# Reading an antibody interface on a Snodgrassella Cro/Cl family regulator

A glutamine on one of the target's helices lies at the heart of this site, within reach of all the antibody's heavy-chain binding loops. The target is a Cro/Cl family transcriptional regulator from Snodgrassella, and the binder is an antibody Fv. Every structure and binding effect here comes from computation, not experiment.

Target sequence: MELKSYLSQERGRSTNMARALNTSPGFITMIANGRKAVPPQKAVAIEQYTNGLVTRKDLRPLDYAKFWPELAD

Starting design: VH: EVQLVQSGAEVKKPGSSVKVSCKASGYIFNYYNLSWVRQAPGQGLEWMGEIIILFGWTYYAQKFQGRVTITADESTSTAYMELSSLRSEDTAVYYCARVFLPGGATLDYWGQGTLVTVSS VL: NFMLTQPHSVSESPGKTVTISCTRSSGSIGSSYVQWYQQRPGSAPTTVIYRNTNRPSGVPDRFSGSIDSSSNSASLTISGLKTEDEADYYCQSRDYSKRVFVFGGGTKLTVL

This is the structural model for those sequences.
């Protein structure tokens, strides 16, 4: 699912995710709204944090296969 | 090439513990979770637990809560599963498997399995 | 947690088609992805279907997966059965709220 949709399902998800990723809630909001690109290592971390609900492909749909060739079909 | 190589077979007495190792190679170790799955003779697959190596978080099946401990050593790319208070019904092949989250949490690579026999 | 129920065994002749069902006991089958594993005797399982319908590289296209919301089930379909398809098959899904894996009980496929 989209990161923005994930964050909207429960209050406090942005803050909790930011804490686990050692970053700010503001950064999480900016990448969820498309204001900043998701760094590749943060994409992996978000995927693991969300138990795969938000994947690396969801976070970088146009170029995920460039960073993770093992994800290309 | 992705490989998961497990430690050798063990014979244990009831009441003891076993610790099975799983050495990973061919990928970035903390980019994937690792699960442990066992299979008793003639039985189906039974999920035991997983470790999210990047965060050090562990999740266990309720059946094994309190008896299983899953750990990982990033410096050696090795995961461990320790099962305590062994009983004869713990006799099984124990597998480690890599979790591929983009694939819907499929277990995409498996170790060769470790037979643990618990007998008096 | 929910349970995944599979038939204990299925059999069919070479060249025919078989379908193995995987029924979810509670919650929607569509709320999480379903994987299918093949296990031959003495070997670790291998993935034949992931994310409901996708085949890993190297899996023949005669293997297909599907979801049926009305019966709350997933299915593995194997067409053009070969004797090498004789194996145990497991469905698997994830309970995202509990962060646990759920396996079906397994289905023994016999090719007669």

Numbering runs sequentially along each chain, not by an antibody scheme. Binder residues are marked VH or VL, and the template is the best design so far.

## 1. VH Phe100Leu/Leu107Phe

True or false: with VH Phe100Leu/Leu107Phe, the antibody binds less well than the starting template?

Result: True, predicted binding is far worse.

In CDR-H3, VH Phe100 rests against target Leu71, while VH Leu107 has no lasting contact. The variant cannot be placed reliably on the target, so there are no new contacts to show which swap is responsible. Neither is kept.

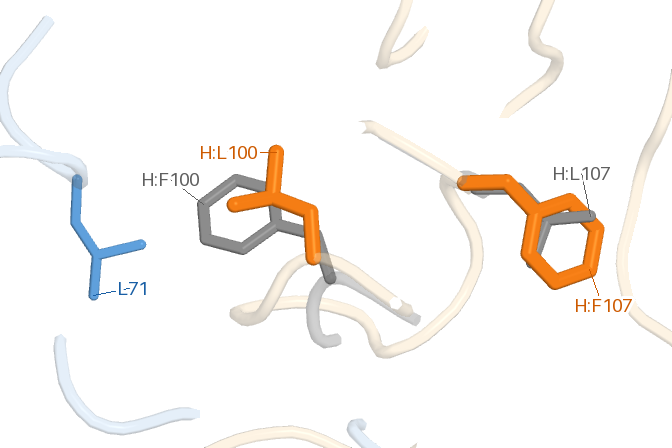
VH Phe100Leu/Leu107Phe near target Leu71, with old side chains gray, new ones orange and the target's residue blue. These views use one predicted model apiece and draw its polar contacts as dashes; a bond that most other predictions lack is treated as absent in the text.

## 2. VL Arg94Lys

Does VL Arg94Lys help or harm binding?

Result: Neither, really, according to the prediction.

Arginine and lysine at this CDR-L3 position both hydrogen-bond to Asn51 in a target loop. One long, positive donor apparently stands in for the other. The template keeps arginine.

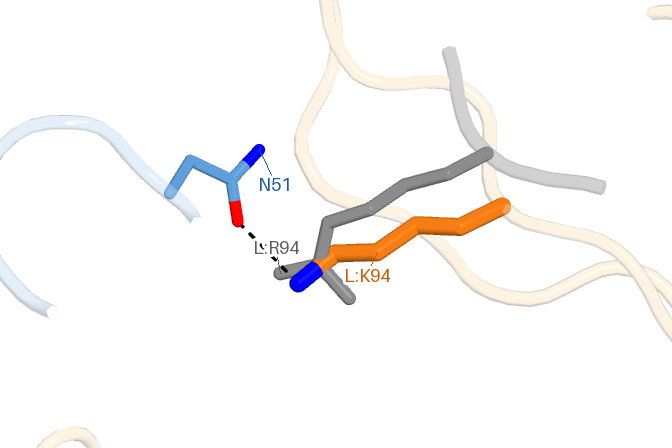
VL Arg94Lys beside target Asn51.

## 3. VH Leu54Asp

How is binding affected by VH Leu54Asp?

Result: Negatively, with a large predicted loss.

The CDR-H2 leucine lies against Ala45 on a target helix; with aspartate, no dependable bound arrangement emerges. Alanine's methyl group offers a charge nothing in return for lost water, which probably explains the drop. Leucine stays.

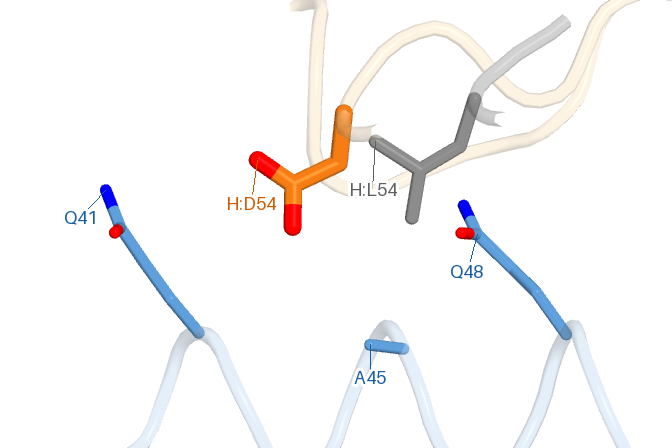
VH Leu54Asp with target Gln41, Ala45 and Gln48.

## 4. VH Pro102Ser

How does VH Pro102Ser stack up against the template?

Result: Far ahead of it in predicted binding.

The CDR-H3 proline leans on target Glu47 and Leu71, whereas serine hydrogen-bonds to Glu47. A small hydroxyl suits an acidic neighbour, but removing proline's ring also frees the backbone, and that may matter as much or more. Serine enters the template.

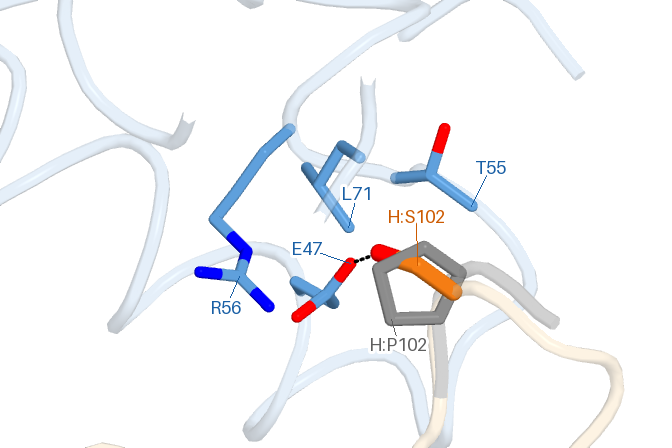
VH Pro102Ser among target Glu47, Thr55, Arg56 and Leu71.

## 5. VH Ile52Val/Gly103Arg

Does VH Ile52Val/Gly103Arg raise, lower or preserve binding?

Result: It raises predicted binding.

In CDR-H2, VH Ile52 sits against target Gln48, which the shorter valine only grazes. In CDR-H3, VH Gly103 has no stable contact, but arginine forms a salt bridge with target Asp73 and a hydrogen bond to the backbone of Glu70. Matching this acidic stretch is a plausible benefit, though the paired swaps cannot be credited separately. Both are carried forward.

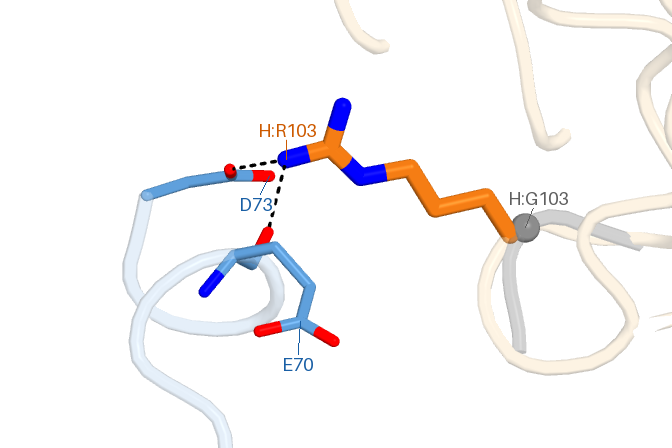
VH Gly103Arg with target Glu70 and Asp73.

## 6. VH Ser102Ile

True or false: with VH Ser102Ile, the antibody no longer binds as well as the template?

Result: True, it is predicted to bind less well.

Isoleucine trades serine's hydrogen bond to target Glu47 for packing against Thr55 and Leu71. VH Tyr32 also loses its bond to target Glu70. A side chain that branches next to the backbone may fit this loop poorly and disturb its neighbours. Serine stays.

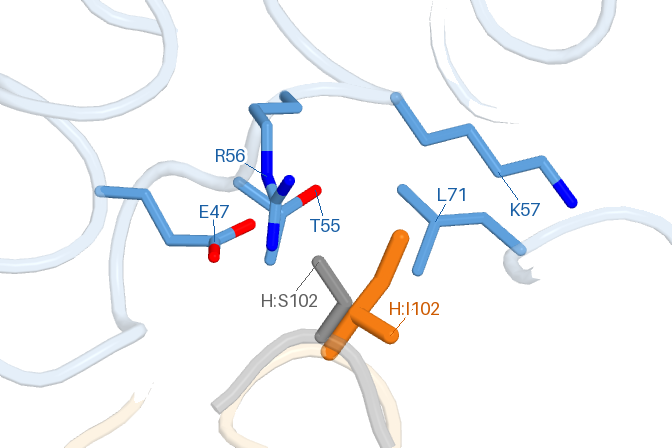
VH Ser102Ile among target Glu47, Thr55, Arg56, Lys57 and Leu71.

## 7. VH Phe100Leu

Does VH Phe100Leu on its own help or harm binding?

Result: Neither; computed binding is about the same.

Phenylalanine covers target Glu70 and Leu71, while leucine reaches only Leu71. Other contacts may compensate: the VH Tyr31 backbone bonds to target Arg56, VH Val52 settles against target Gln48, and VH Arg103 bonds to the backbone of target Ala72. Suspicion for variant 1 thus shifts toward VH Leu107Phe or the pairing, although the template has since changed. Phenylalanine is retained.

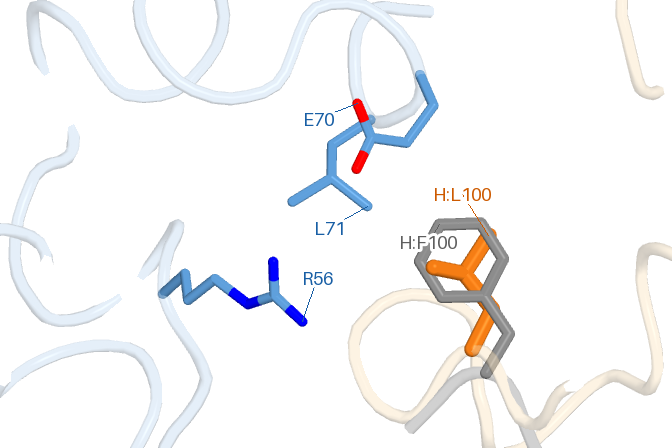
VH Phe100Leu with target Arg56, Glu70 and Leu71.

## 8. VH Arg103Pro/VL Arg94Lys

What happens to binding with VH Arg103Pro/VL Arg94Lys?

Result: It is predicted to fall sharply.

Proline gives up the salt bridge to target Asp73 and the bond to the Glu70 backbone, merely brushing Thr55. VH Leu101 also comes away from target Gln48. The VL lysine still bonds to target Asn51 and is neutral in variant 2, so proline is the likelier cause, through lost contacts or a stiffened CDR-H3. Both swaps are dropped.

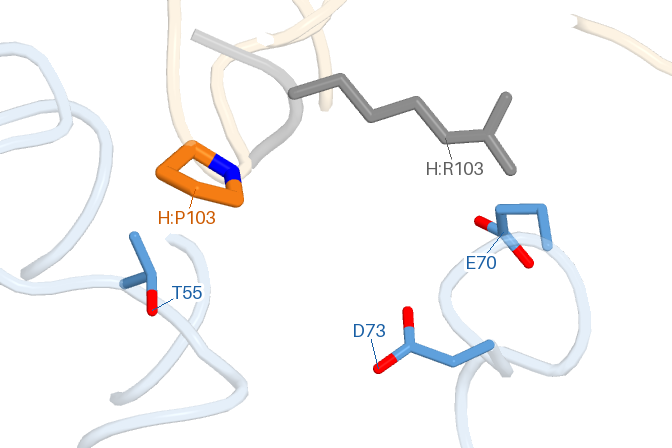
VH Arg103Pro with target Thr55, Glu70 and Asp73.

## 9. VH Tyr32Arg/Asn33Gln

How does VH Tyr32Arg/Asn33Gln compare with the template?

Result: Roughly level in modelled binding.

In CDR-H1, arginine replaces tyrosine's hydrogen bond to target Glu70 with a salt bridge, but it also approaches the positive target Arg56. Attraction and repulsion may cancel. VH Asn33 only skims target Gln48, and glutamine is similarly tentative with Gln48 and Asn51. The template is unchanged.

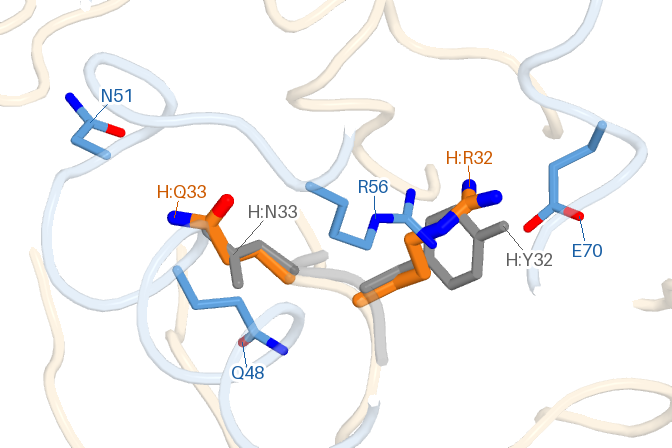
VH Tyr32Arg/Asn33Gln with target Gln48, Asn51, Arg56 and Glu70.

## 10. VH Ser102Tyr

Does VH Ser102Tyr raise, lower or preserve binding?

Result: It roughly preserves predicted binding.

Tyrosine forfeits the hydrogen bond to target Glu47 and spreads over Thr55, Lys57 and Leu71, while VH Leu101 loses touch with target Gly52. The Glu47 bond therefore seems replaceable, and bulk alone cannot explain isoleucine's loss in variant 6. Tyrosine branches farther from the backbone and may repay the missing bond with broader packing. Serine remains.

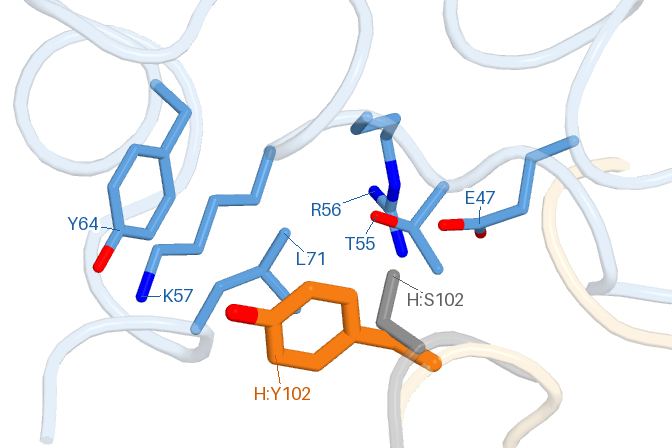
VH Ser102Tyr among target Glu47, Thr55, Lys57, Tyr64 and Leu71.

## 11. VH Phe100Val

True or false: VH Phe100Val leaves the antibody binding less well than the template?

Result: False; it is expected to bind about as well.

Valine scarcely reaches target Leu71, where phenylalanine meets both Glu70 and Leu71. VH Ser102 exchanges its bond to target Glu47 for contact with Thr55. As in variant 7, VH Tyr31 and VH Arg103 gain backbone-mediated bonds to target Arg56 and Ala72, respectively, suggesting that the interface adjusts around a smaller hydrophobe. The swap is not adopted.

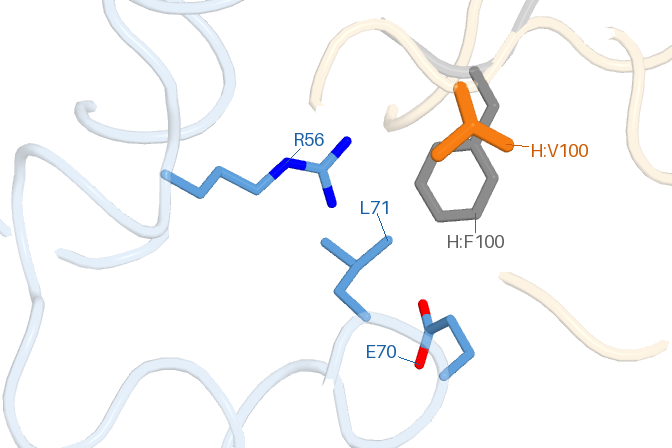
VH Phe100Val with target Arg56, Glu70 and Leu71.

## 12. VH Phe55Asp

Does VH Phe55Asp help or harm binding?

Result: It harms predicted binding severely.

This CDR-H2 ring nestles among the target's helical residues Ala20, Leu21, Ala45, Gln48 and Tyr49. With aspartate, the antibody's placement becomes uncertain. A short, charged group probably can neither fill this largely nonpolar patch nor tolerate burial there. Phenylalanine stays.

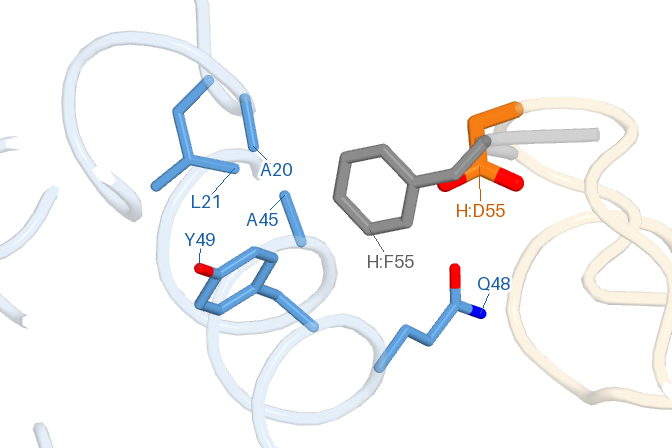
VH Phe55Asp among target Ala20, Leu21, Ala45, Gln48 and Tyr49.

## 13. VH Phe100Leu/VL Val100Ile

How is binding affected by VH Phe100Leu/VL Val100Ile?

Result: Hardly at all, in the prediction.

The VH leucine again keeps target Leu71 and lets go of Glu70, while VH Tyr31 gains its backbone bond to target Arg56 and VH Val52 closes on target Gln48. In CDR-L3, neither valine nor isoleucine engages the target consistently, so this conservative swap seems to add little. Neither is kept.

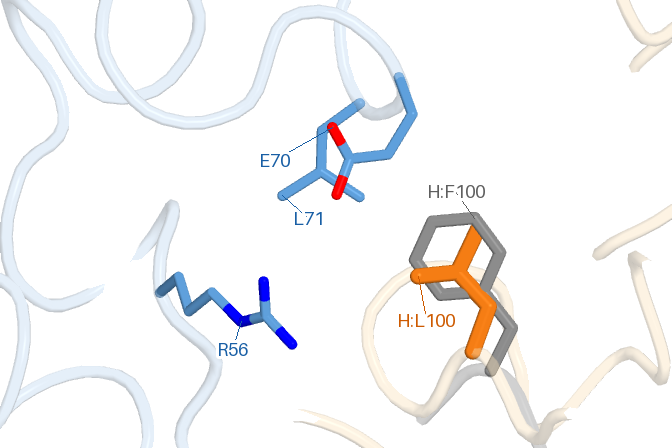
VH Phe100Leu beside target Arg56, Glu70 and Leu71.

## 14. VH Asn33Pro

How does VH Asn33Pro stack up against the template?

Result: Ahead of it in predicted binding.

Asparagine and proline both make only glancing contact with target Gln48, so the contacts do not explain the gain. Proline might hold CDR-H1 in a shape suited to the site. It joins the template.

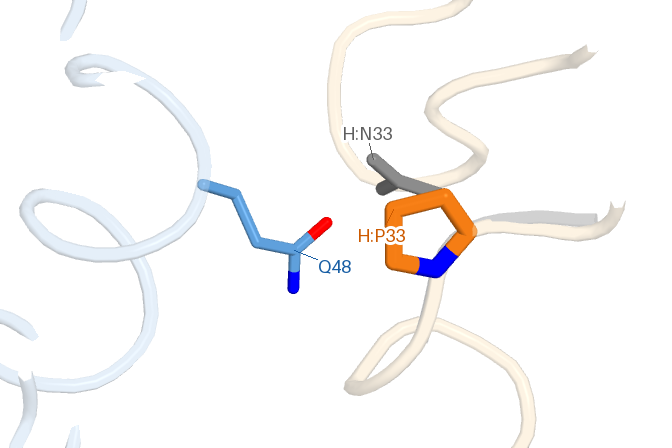
VH Asn33Pro near target Gln48.

## 15. VH Tyr31Pro/VL Tyr50Arg

Does VH Tyr31Pro/VL Tyr50Arg raise, lower or preserve binding?

Result: It lowers computed binding greatly.

Like the tyrosine it replaces, the CDR-H1 proline rests on target Val44 and bonds through its backbone to Gln48. In the framework, VL Tyr50 lightly touches target Asp73, while arginine finds no lasting partner. VH Arg103 gains a bond to the backbone of target Leu71. These contacts do not account for the loss, and neither swap can be singled out. Both are discarded.

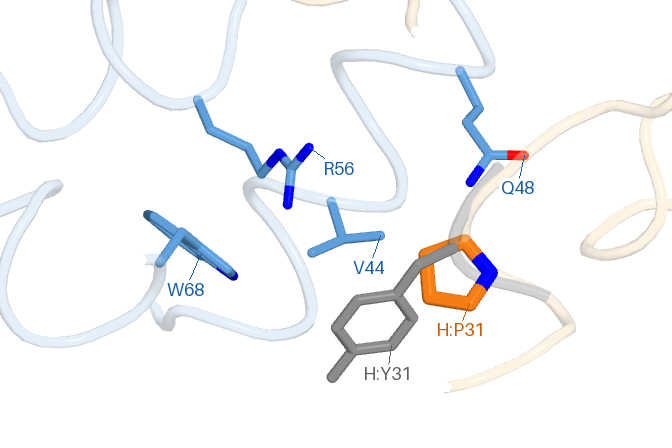
VH Tyr31Pro with target Val44, Gln48, Arg56 and Trp68.

## What this target wants

The best design is variant 14, carrying VH Asn33Pro/Ile52Val/Pro102Ser/Gly103Arg. Its interface is modelled with confidence, and its predicted binding is far better than the start's.

Final design: VH: EVQLVQSGAEVKKPGSSVKVSCKASGYIFNYYPLSWVRQAPGQGLEWMGEIVILFGWTYYAQKFQGRVTITADESTSTAYMELSSLRSEDTAVYYCARVFLSRGATLDYWGQGTLVTVSS VL: NFMLTQPHSVSESPGKTVTISCTRSSGSIGSSYVQWYQQRPGSAPTTVIYRNTNRPSGVPDRFSGSIDSSSNSASLTISGLKTEDEADYYCQSRDYSKRVFVFGGGTKLTVL

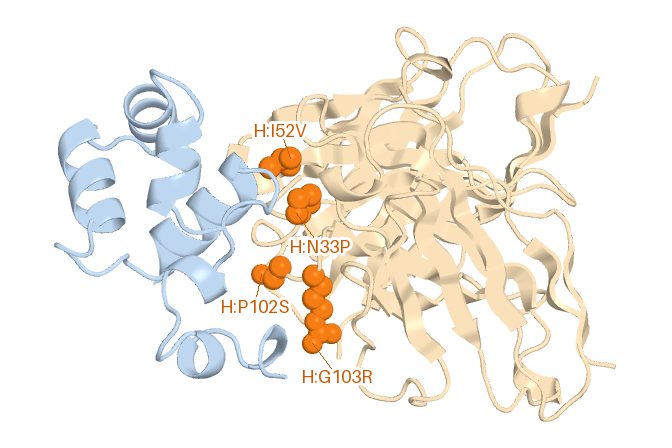
The final complex, with the target pale blue, the binder pale orange and side chains that differ from the start as orange spheres.

The predictions favor hydrophobic side chains at VH Leu54 and VH Phe55, against the target's helical patch around Ala45; avoid aspartate at either. Target Gln48 is held by the backbones of VH Asn30 and VH Tyr31 and flanked by VH Leu101. Target Asn51 meets VL Tyr96, VL Arg99 and a donor at VL 94, where arginine or lysine serves.

In CDR-H3, the predictions favor serine or tyrosine at VH 102 over isoleucine or proline, while VH 100 accepts phenylalanine, leucine or valine. Arginine at VH 103, paired with valine at VH 52, is also favored, although its salt bridge is not among the final model's main contacts.

Proline depends on position: it is favored at VH 33, disfavored at VH 102, and present in poorly performing pairs at VH 31 and VH 103. Added charge likewise depends on its surroundings, since the variant with arginine at VH 32, near both target Glu70 and Arg56, brings no predicted gain.